# Side-chain replacements in a minibinder against an EthD domain-containing protein

The target was a bacterial EthD domain-containing protein, or possibly a single domain of it.

Target sequence: MFTLITTVRKNPDVSREDFREFMELVYGPIYAELPQIQEYIHYYVSDQTLGLENQQIDAIVRISFQSREEMHDALQSGSYKQAQEMRRRYMGSTPTGIHSVVVEKTVKFV

The site lay on the target's helices. Its nonpolar surface came from F22, L25, V26, P29, I30, A32 and M86, and its acidic groups from D18, E21, E33 and E85, with Q82, R89 and Y90 completing the patch.

The starting design was a minibinder of 75 residues: SERVKMLREISLLILKLIMNGVLEESERSAIKSSLKAAKKKYGLTDEDVEFIRKKAEKAIKEYIKERDKANGRNQ

Folding the sequences together gives this model.
Amino acid sequence: MFTLITTVRKNPDVSREDFREFMELVYGPIYAELPQIQEYIHYYVSDQTLGLENQQIDAIVRISFQSREEMHDALQSGSYKQAQEMRRRYMGSTPTGIHSVVVEKTVKFV
Amino acid sequence: SERVKMLREISLLILKLIMNGVLEESERSAIKSSLKAAKKKYGLTDEDVEFIRKKAEKAIKEYIKERDKANGRNQ
């Protein structure tokens, strides 16, 4: 299992509602149809603050592939490339708008 | 969840109609039939489907314009 966690910040000129509609109605469905994906989850971050102001993340995405090689195959698909082009209007580019990390270890206590 | 399955299925069918330019009549008809079946499967009204369609169209409107310009300029 090859898992990425990605933080996403929407573009400033896009409303929260328009961002979430894009994510749920366009972006998510396109990714979910990729045959290499094993798990794909969106967390939409609340306005409720628990800390410092630098927590301006709009969404967190968990995506899993069967392997790193399966991820690379998915990245070559026309559907993925279309999704990447579409998202430019809604979220910032790496590293300020989109930041991904590779998960080394997962422990599930419940 | 059932809501996520519904959104995934409905949105993809709508996107196929919007993004595929000029479709063959049989292909368009097949997609429309699948959309009608999915609407019935999830108990949606015509208004529900129209709402989803409008939001999907809005979300990709600028992408389609940019793609169409790029294709025209590249030829």
């Amino acid at each position: 299992m090859f898992t990425l966690i990605t933080t996403v910040r929407k573009n400033p000129d896009v409303s929260r509602e328009d961002f979430r509609e894009f994510m749920e109605l366009v972006y998510g469905p396109i990714y979910a149809e990729l045959p290499q994906i094993q798990e794909y989850i969106h967390y939409y971050v609340s306005d409720q603050t628990l800390g410092l102001e630098n927590q301006q993340i709009d969404a967190i995405v968990r995506i899993s592939f069967q392997s790193r090689e399966e991820m690379h195959d998915a990245l070559q698909s026309g559907s993925y490339k279309q999704a990447q082009e579409m998202r430019r209007r809604y979220m910032g580019s790496t590293p300020t708008g989109i930041h991904s990390v590779v998960v080394e270890k997962t422990v599930k206590f419940v | 969840s059932e809501r996520v399955k519904m959104l995934r299925e409905i949105s993809l069918l709508i996107l196929k109609l919007i993004m595929n330019g000029v479709l063959e009549e049989s292909e368009r008809s097949a997609i429309k039939s699948s959309l009608k079946a999915a609407k019935k499967k999830y108990g949606l009204t015509d208004e529900d489907v129209e709402f989803i369609r409008k939001k999907a169209e809005k979300a990709i409107k600028e992408y389609i314009k940019e793609r169409d310009k790029a294709n025209g300029r590249n030829q």

It met the target through helices 1 and 3. On helix 1, binder R8, S11, L12 and L15 followed the target from L25 to E33, while M19 reached across to Q82 and M86. On helix 3, binder K55 and K58 paired with target E21 and D18, respectively, A59 rested on F22, and I60, E62 and Y63 faced the stretch from Q82 to R89.

Nothing here was measured: every structure and every effect on binding was computed. Each mutant was made from, and compared with, the best design so far, called the template.

## 1. A59H

The predicted consequence of A59H was greatly strengthened binding. Alanine at this helix 3 position had touched only target F22. Histidine kept that contact, extended to target D18, E21 and Y90, and hydrogen-bonded to E21 and Y90, with a backbone hydrogen bond to Y90 as well. Binder K58 gained a salt bridge to target E21, while binder S11 lost its hydrogen bond to the backbone of target L25.

An imidazole is a flat ring that can both donate and accept hydrogen bonds, which probably suited a spot lined with aromatic and acidic groups. This mutant became the template.

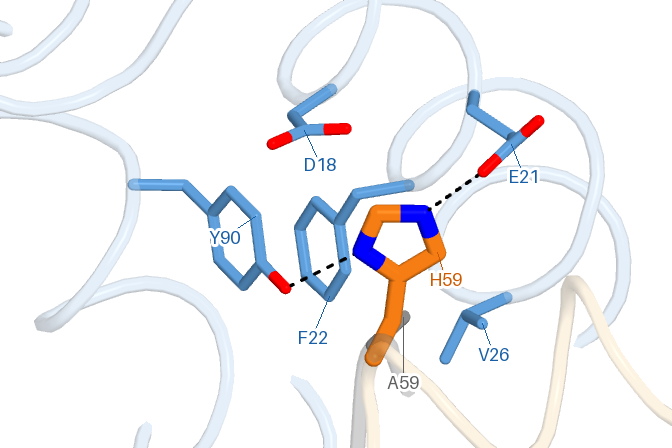
A59H with target D18, E21, F22, V26 and Y90, showing the old side chain in gray, the new one in orange and target residues in blue. These views use one predicted model apiece and draw its polar contacts as dashes; the discussion ignores those that don't recur across predictions.

## 2. M19F

With M19F, the binder was expected to hold the target less avidly. Methionine on helix 1 lay against target Q82 and M86, and phenylalanine had the same partners. Binder E66 even gained a contact with target R89, so the contacts did not explain the loss. A rigid ring may have fitted this surface less comfortably than a flexible thioether chain. M19 was retained.

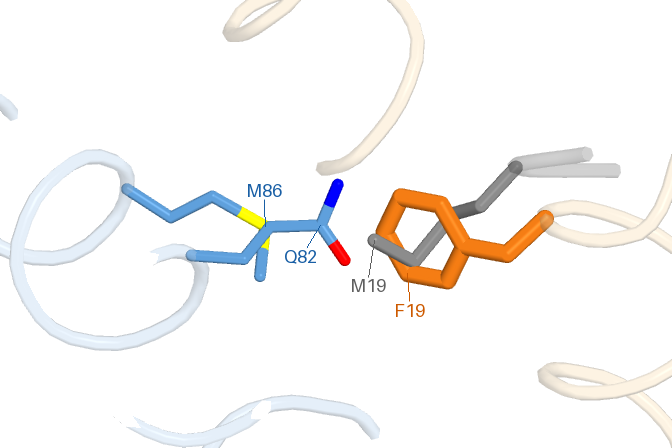
M19F beside target Q82 and M86.

## 3. Y63E

Computed affinity after Y63E stood far below that of the template. Tyrosine on helix 3 leaned on target M86, and so did glutamate. What changed was the character of the contact: a broad aromatic face, a good partner for methionine, gave way to a carboxylate that is costly to take out of water. That mismatch was a plausible cause, and Y63 stayed.

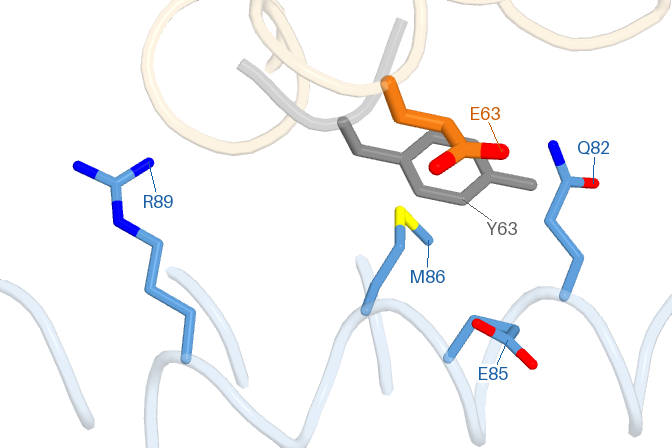
Y63E with target Q82, E85, M86 and R89.

## 4. H59M

According to the structural model, H59M sharply decreased binding to the target. Methionine spread over target E21, F22, L25, V26 and Y90, but lacked histidine's contact with D18 and its hydrogen bonds to E21 and Y90. Binder K58 lost its salt bridges to target D18 and E21, and binder I60 came away from target V26, although binder E62 gained a salt bridge to target R89.

Wider nonpolar coverage apparently could not make up for the polar network. The template kept H59.

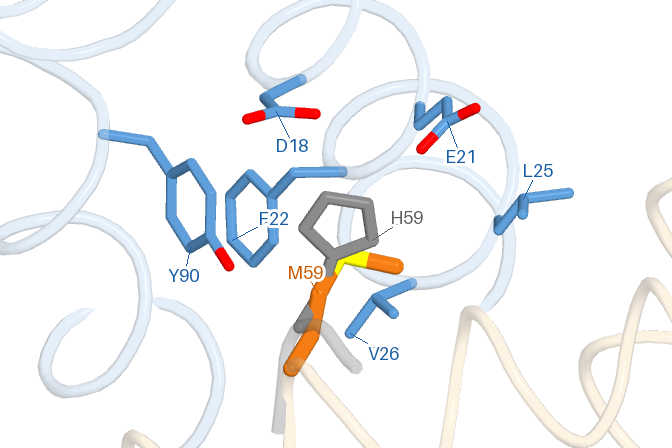
H59M among target D18, E21, F22, L25, V26 and Y90.

## 5. E62G

For E62G, the predicted outcome was essentially no change in affinity. Glutamate on helix 3 had rested against target R89, whereas glycine only grazed it. Despite their opposite charges, the glutamate and arginine had formed no salt bridge in the template, and the result suggested that this side chain contributed little overall. The replacement was not carried forward.

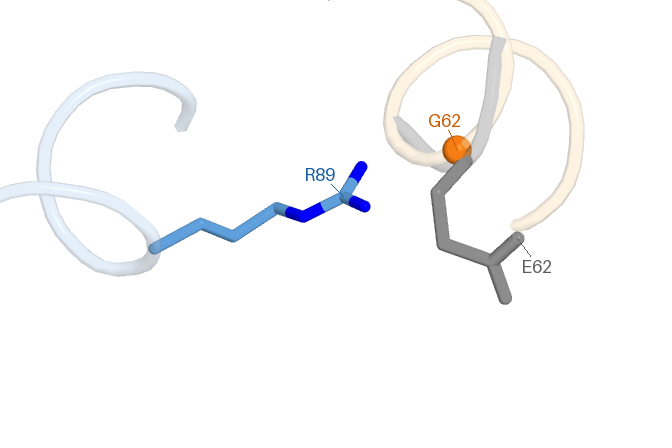
E62G next to target R89.

## 6. L7E

Relative to the template, L7E made the modelled interaction weaker. Leucine on helix 1 had just brushed target L25. Glutamate made fuller contact with it, but brought a negative charge close to target E24. Elsewhere, binder S11 regained its hydrogen bond to the target L25 backbone and lost contact with P29, and binder E62 formed a salt bridge with target R89. Repulsion between the carboxylates probably outweighed the gains, and L7 was kept.

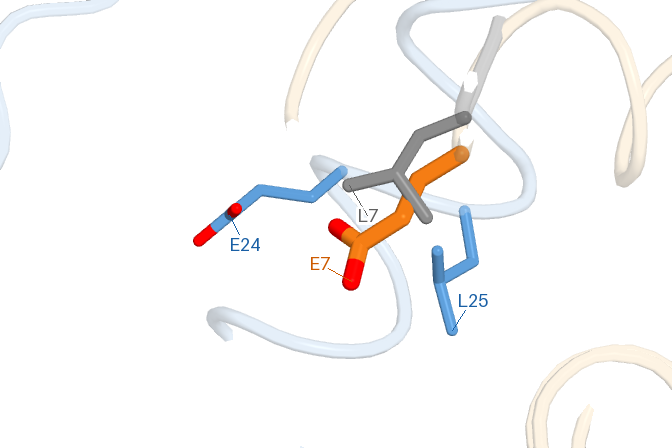
L7E with target E24 and L25.

## 7. H59D

The computed consequence of H59D was severely weakened binding. Histidine had been seated among target D18, E21, F22 and Y90, but the aspartate mutant could not be placed reliably on the target, so its contacts could not be read. A reasonable inference was that a short acid both gave up the ring's packing and was repelled by target D18 and E21. The template was unchanged.

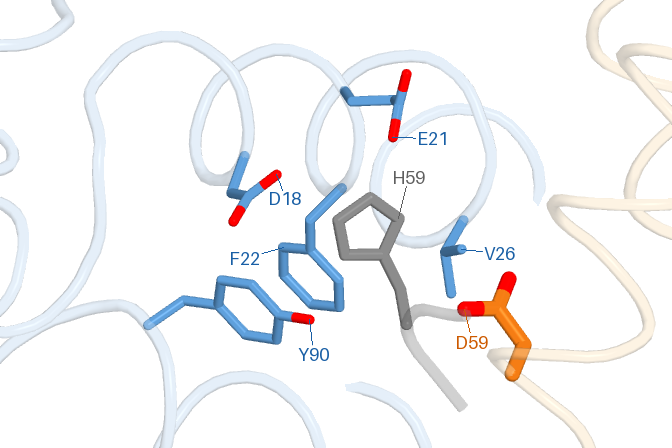
H59D laid onto the template's pose, with target D18, E21, F22, V26 and Y90.

## 8. H59Y

With H59Y, the binder was predicted to bind far less avidly. Again there was no trustworthy arrangement of the complex to compare with histidine's contacts. Tyrosine is aromatic and can hydrogen-bond, but it is longer and carries its polar group at the far tip. It may have been too large, or wrongly shaped to engage target E21 and Y90. Histidine remained.

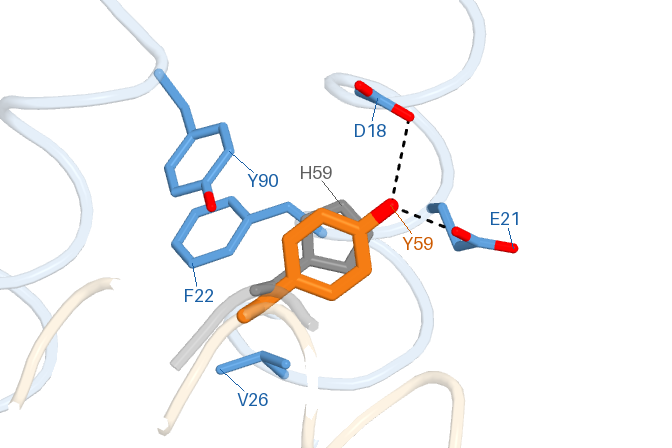
H59Y with target D18, E21, F22, V26 and Y90.

## 9. H59V

Predicted affinity after H59V fell below that of the template. Valine made nonpolar contacts with target F22, V26 and Y90, but it did not reach D18 or E21, and histidine's hydrogen bonds were gone. Binder K58 lost its salt bridge to target E21, and binder I60 shifted from target V26 to M86. Valine seemed to satisfy only the hydrophobic side of this spot, and it was not adopted.

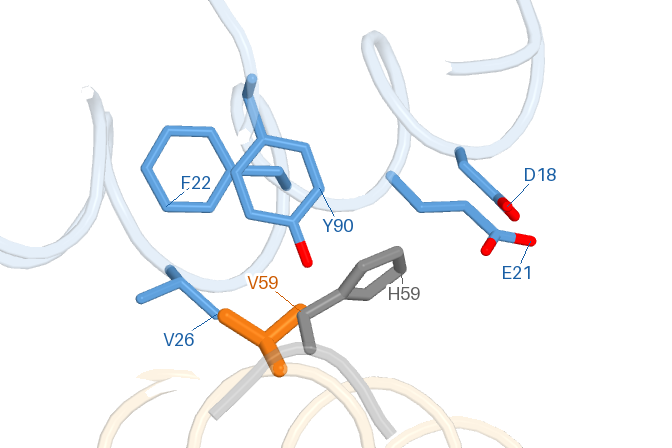
H59V near target D18, E21, F22, V26 and Y90.

## 10. H59L

In the structural model, H59L decreased binding to the target. Leucine touched target E21, F22, V26 and Y90 and preserved the backbone hydrogen bond to Y90, but could not supply the imidazole's hydrogen bonds. The salt bridge from binder K58 to target E21 disappeared, while another formed between binder E62 and target R89.

The missing polar bonds were again a likely cause, though the contacts did not make clear why leucine and valine cost less than methionine. H59 stayed.

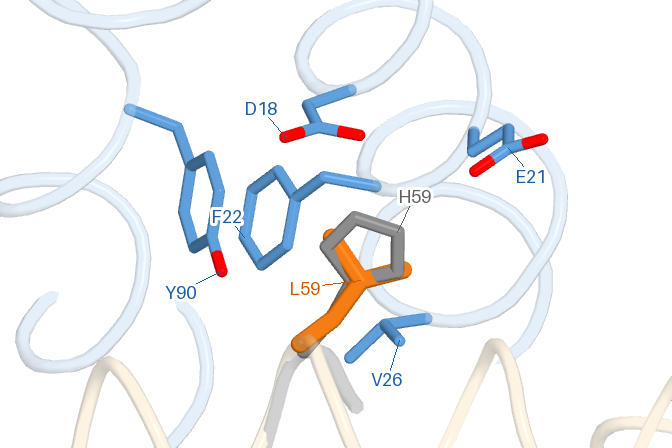
H59L alongside target D18, E21, F22, V26 and Y90.

## 11. A56I

For A56I, the prediction was a gain of affinity. Alanine on helix 3 had scarcely reached target L25 and V26, whereas isoleucine settled against L25. Binder I60 lost its contact with target V26 in the process. The larger aliphatic side chain probably filled spare room and covered more of the target leucine. This mutant, carrying A56I and A59H, became the template.

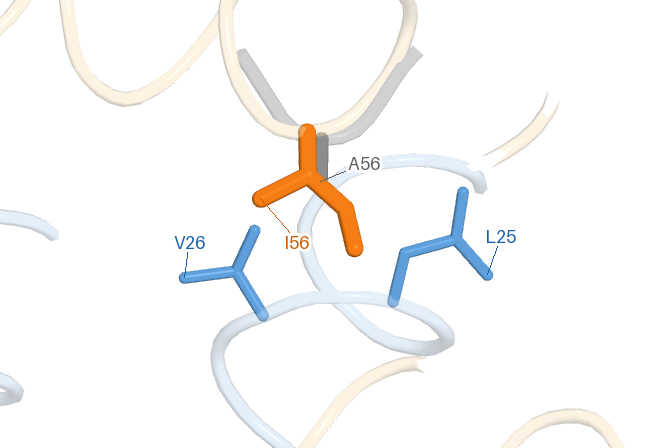
A56I with target L25 and V26.

## 12. H59N

Compared with the template, H59N made the predicted interaction much weaker. Asparagine touched target F22 and Y90 and made side-chain and backbone hydrogen bonds to Y90. It lacked histidine's contacts with target D18 and E21, including the hydrogen bond to E21. Bonding to Y90 therefore appeared insufficient, and the ring's surface and reach toward the acids probably mattered too. The replacement was dropped.

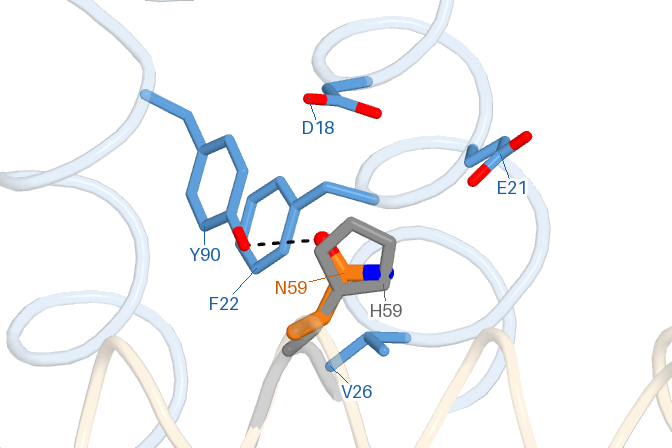
H59N with target D18, E21, F22, V26 and Y90.

## 13. H59A

The modelled consequence of H59A, a return to the starting residue with I56 now present, was greatly weakened binding. Alanine still touched target F22 and Y90, but the hydrogen bonds and the contacts with D18 and E21 vanished, as did the salt bridge from binder K58 to target E21. The added bulk at binder position 56 did not seem to substitute for histidine, which was retained.

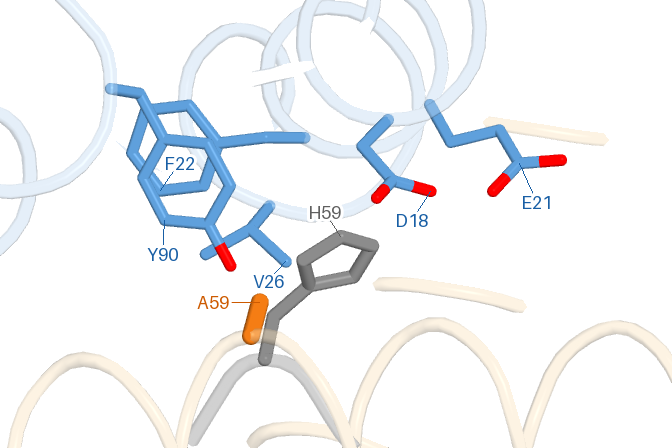
H59A among target D18, E21, F22, V26 and Y90.

## 14. R8E

With R8E, the binder was expected to engage the target much less avidly. Arginine on helix 1 had lain against target A32. Glutamate found no lasting contact, and the binder adopted a different pose. Reversing the charge beside a rather acidic site may have unseated helix 1, although the altered pose made it hard to blame any single contact. The template kept R8.

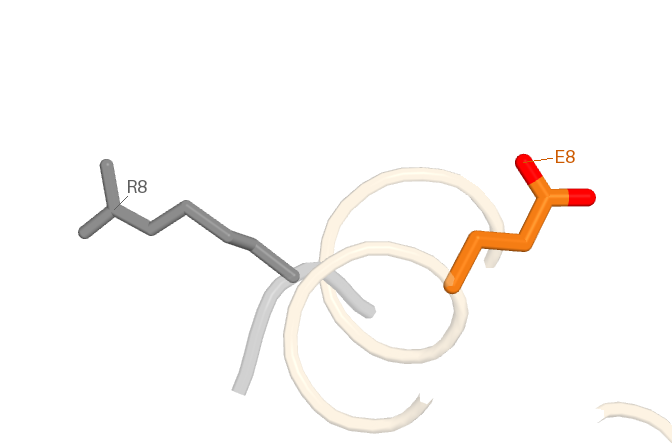
R8E with the old binder laid onto the new pose and no target residue near enough to draw.

## 15. E62P

Computed affinity after E62P stood above that of the template. Proline rested on target R89, as glutamate had, and nearby binder I60 recovered its contact with target V26.

Proline is usually unwelcome within a helix, because it lacks the amide hydrogen and restricts the backbone. Since glycine had made no appreciable difference in an earlier template, simply removing the acid was an unlikely explanation. The ring may instead have adjusted helix 3 in a way that improved its packing. E62P joined A56I and A59H in the template.

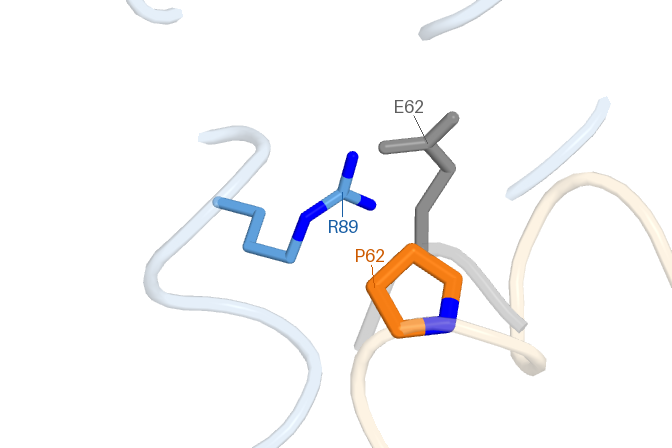
E62P beside target R89.

## 16. S11Y

According to the model, S11Y greatly decreased binding to the target. Serine on helix 1 had sat against target L25 and P29, while tyrosine contacted L25 and V26. Binder R8 lost its packing against target A32 and its hydrogen bond to that residue's backbone, though binder H59 gained a contact with target V26. The bulky ring probably acted as a wedge where the helices approached closely. S11 was kept.

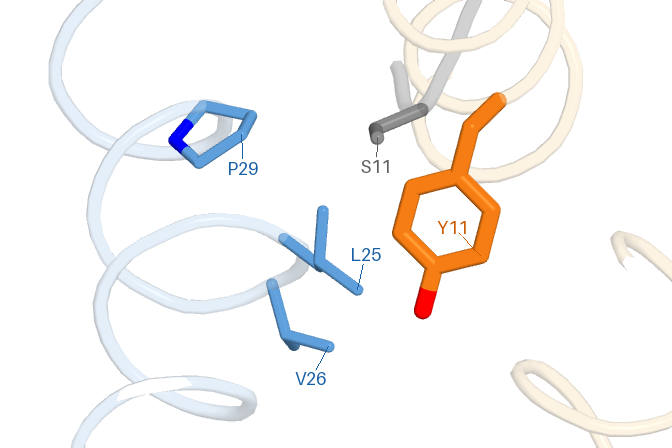
S11Y with target L25, V26 and P29.

## 17. H59A

For H59A, this time in the presence of P62, the predicted outcome was a loss of affinity. Alanine offered only a backbone hydrogen bond to target Y90 in place of histidine's packing and side-chain bonds, and binder K58 again lost its salt bridge to target E21. The penalty was smaller than before the proline was introduced, for reasons the contacts did not reveal. H59 remained in the template.

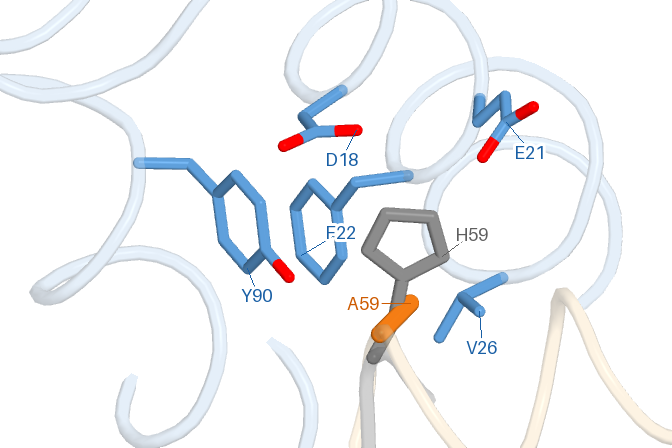
H59A with target D18, E21, F22, V26 and Y90.

## 18. K65E

Relative to the template, K65E made the modelled interaction neither appreciably stronger nor weaker. Neither lysine nor glutamate at this helix 3 position had a persistent contact with the target. The charge reversal was presumably tolerated because it lay outside the interface. It was not carried forward.

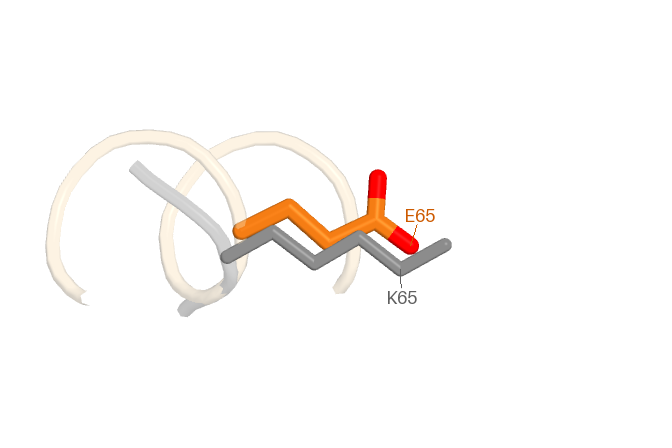
K65E, with no target residue close enough to be shown.

## 19. L12I

The predicted consequence of L12I was strengthened binding. In the template, leucine on helix 1 touched target E33, and isoleucine kept that contact while adding P29. The residues are isomers, so the gain probably came from shape: branching nearer the backbone may have put nonpolar surface against the target's proline ring. The replacement was kept.

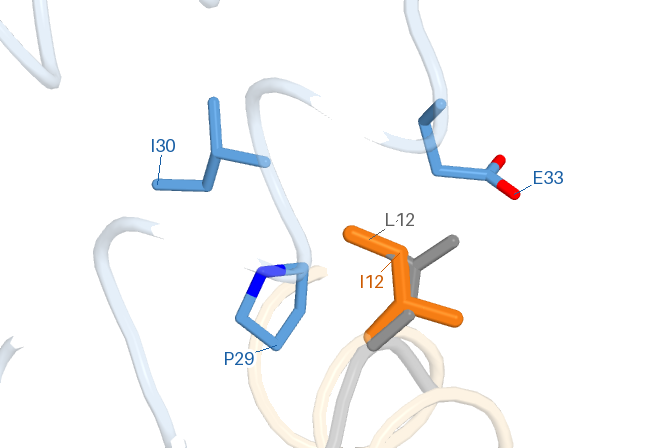
L12I with target P29, I30 and E33.

## The final design

The best design combined L12I, A56I, A59H and E62P. It was predicted to bind far better than the starting design, and its interface was modelled with confidence.

Final sequence: SERVKMLREISILILKLIMNGVLEESERSAIKSSLKAAKKKYGLTDEDVEFIRKKIEKHIKPYIKERDKANGRNQ

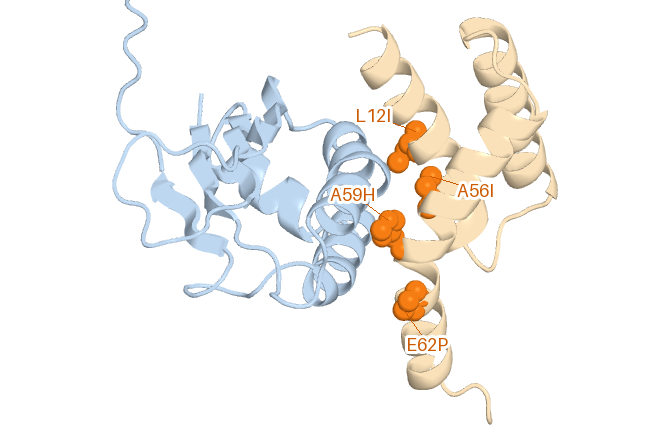
The whole final complex, with the target in pale blue, the binder in pale orange and side chains that differ from the start as orange spheres.

## What this target wants from a binder

The predictions most clearly favored histidine at binder position 59, where it could pack against target F22 and hydrogen-bond to E21 and Y90. Every alternative tried there fared worse, whether small, hydrophobic, amide, acidic or aromatic. Beside it, binder K55 and K58 supplied positive charge to the target's D18 and E21 patch, though neither lysine was itself varied.

Over the nonpolar surface, the predictions favored isoleucine at binder position 12, against target P29, and at 56, where it met target L25 when introduced, although that contact was not evident in the final complex. Around target M86, they preferred methionine to phenylalanine at binder position 19 and tyrosine to glutamate at 63. Binder L15 and I60, both untested, covered target V26. Proline was favored at binder position 62, next to target R89, perhaps for reasons peculiar to this backbone.

On helix 1, the predictions also favored keeping a small serine at binder position 11 and arginine at 8, against target A32. They argued against a bulky ring at 11 and against acids at binder positions 7, 8, 59 and 63, whereas a new acid away from the interface, at 65, left computed binding about the same.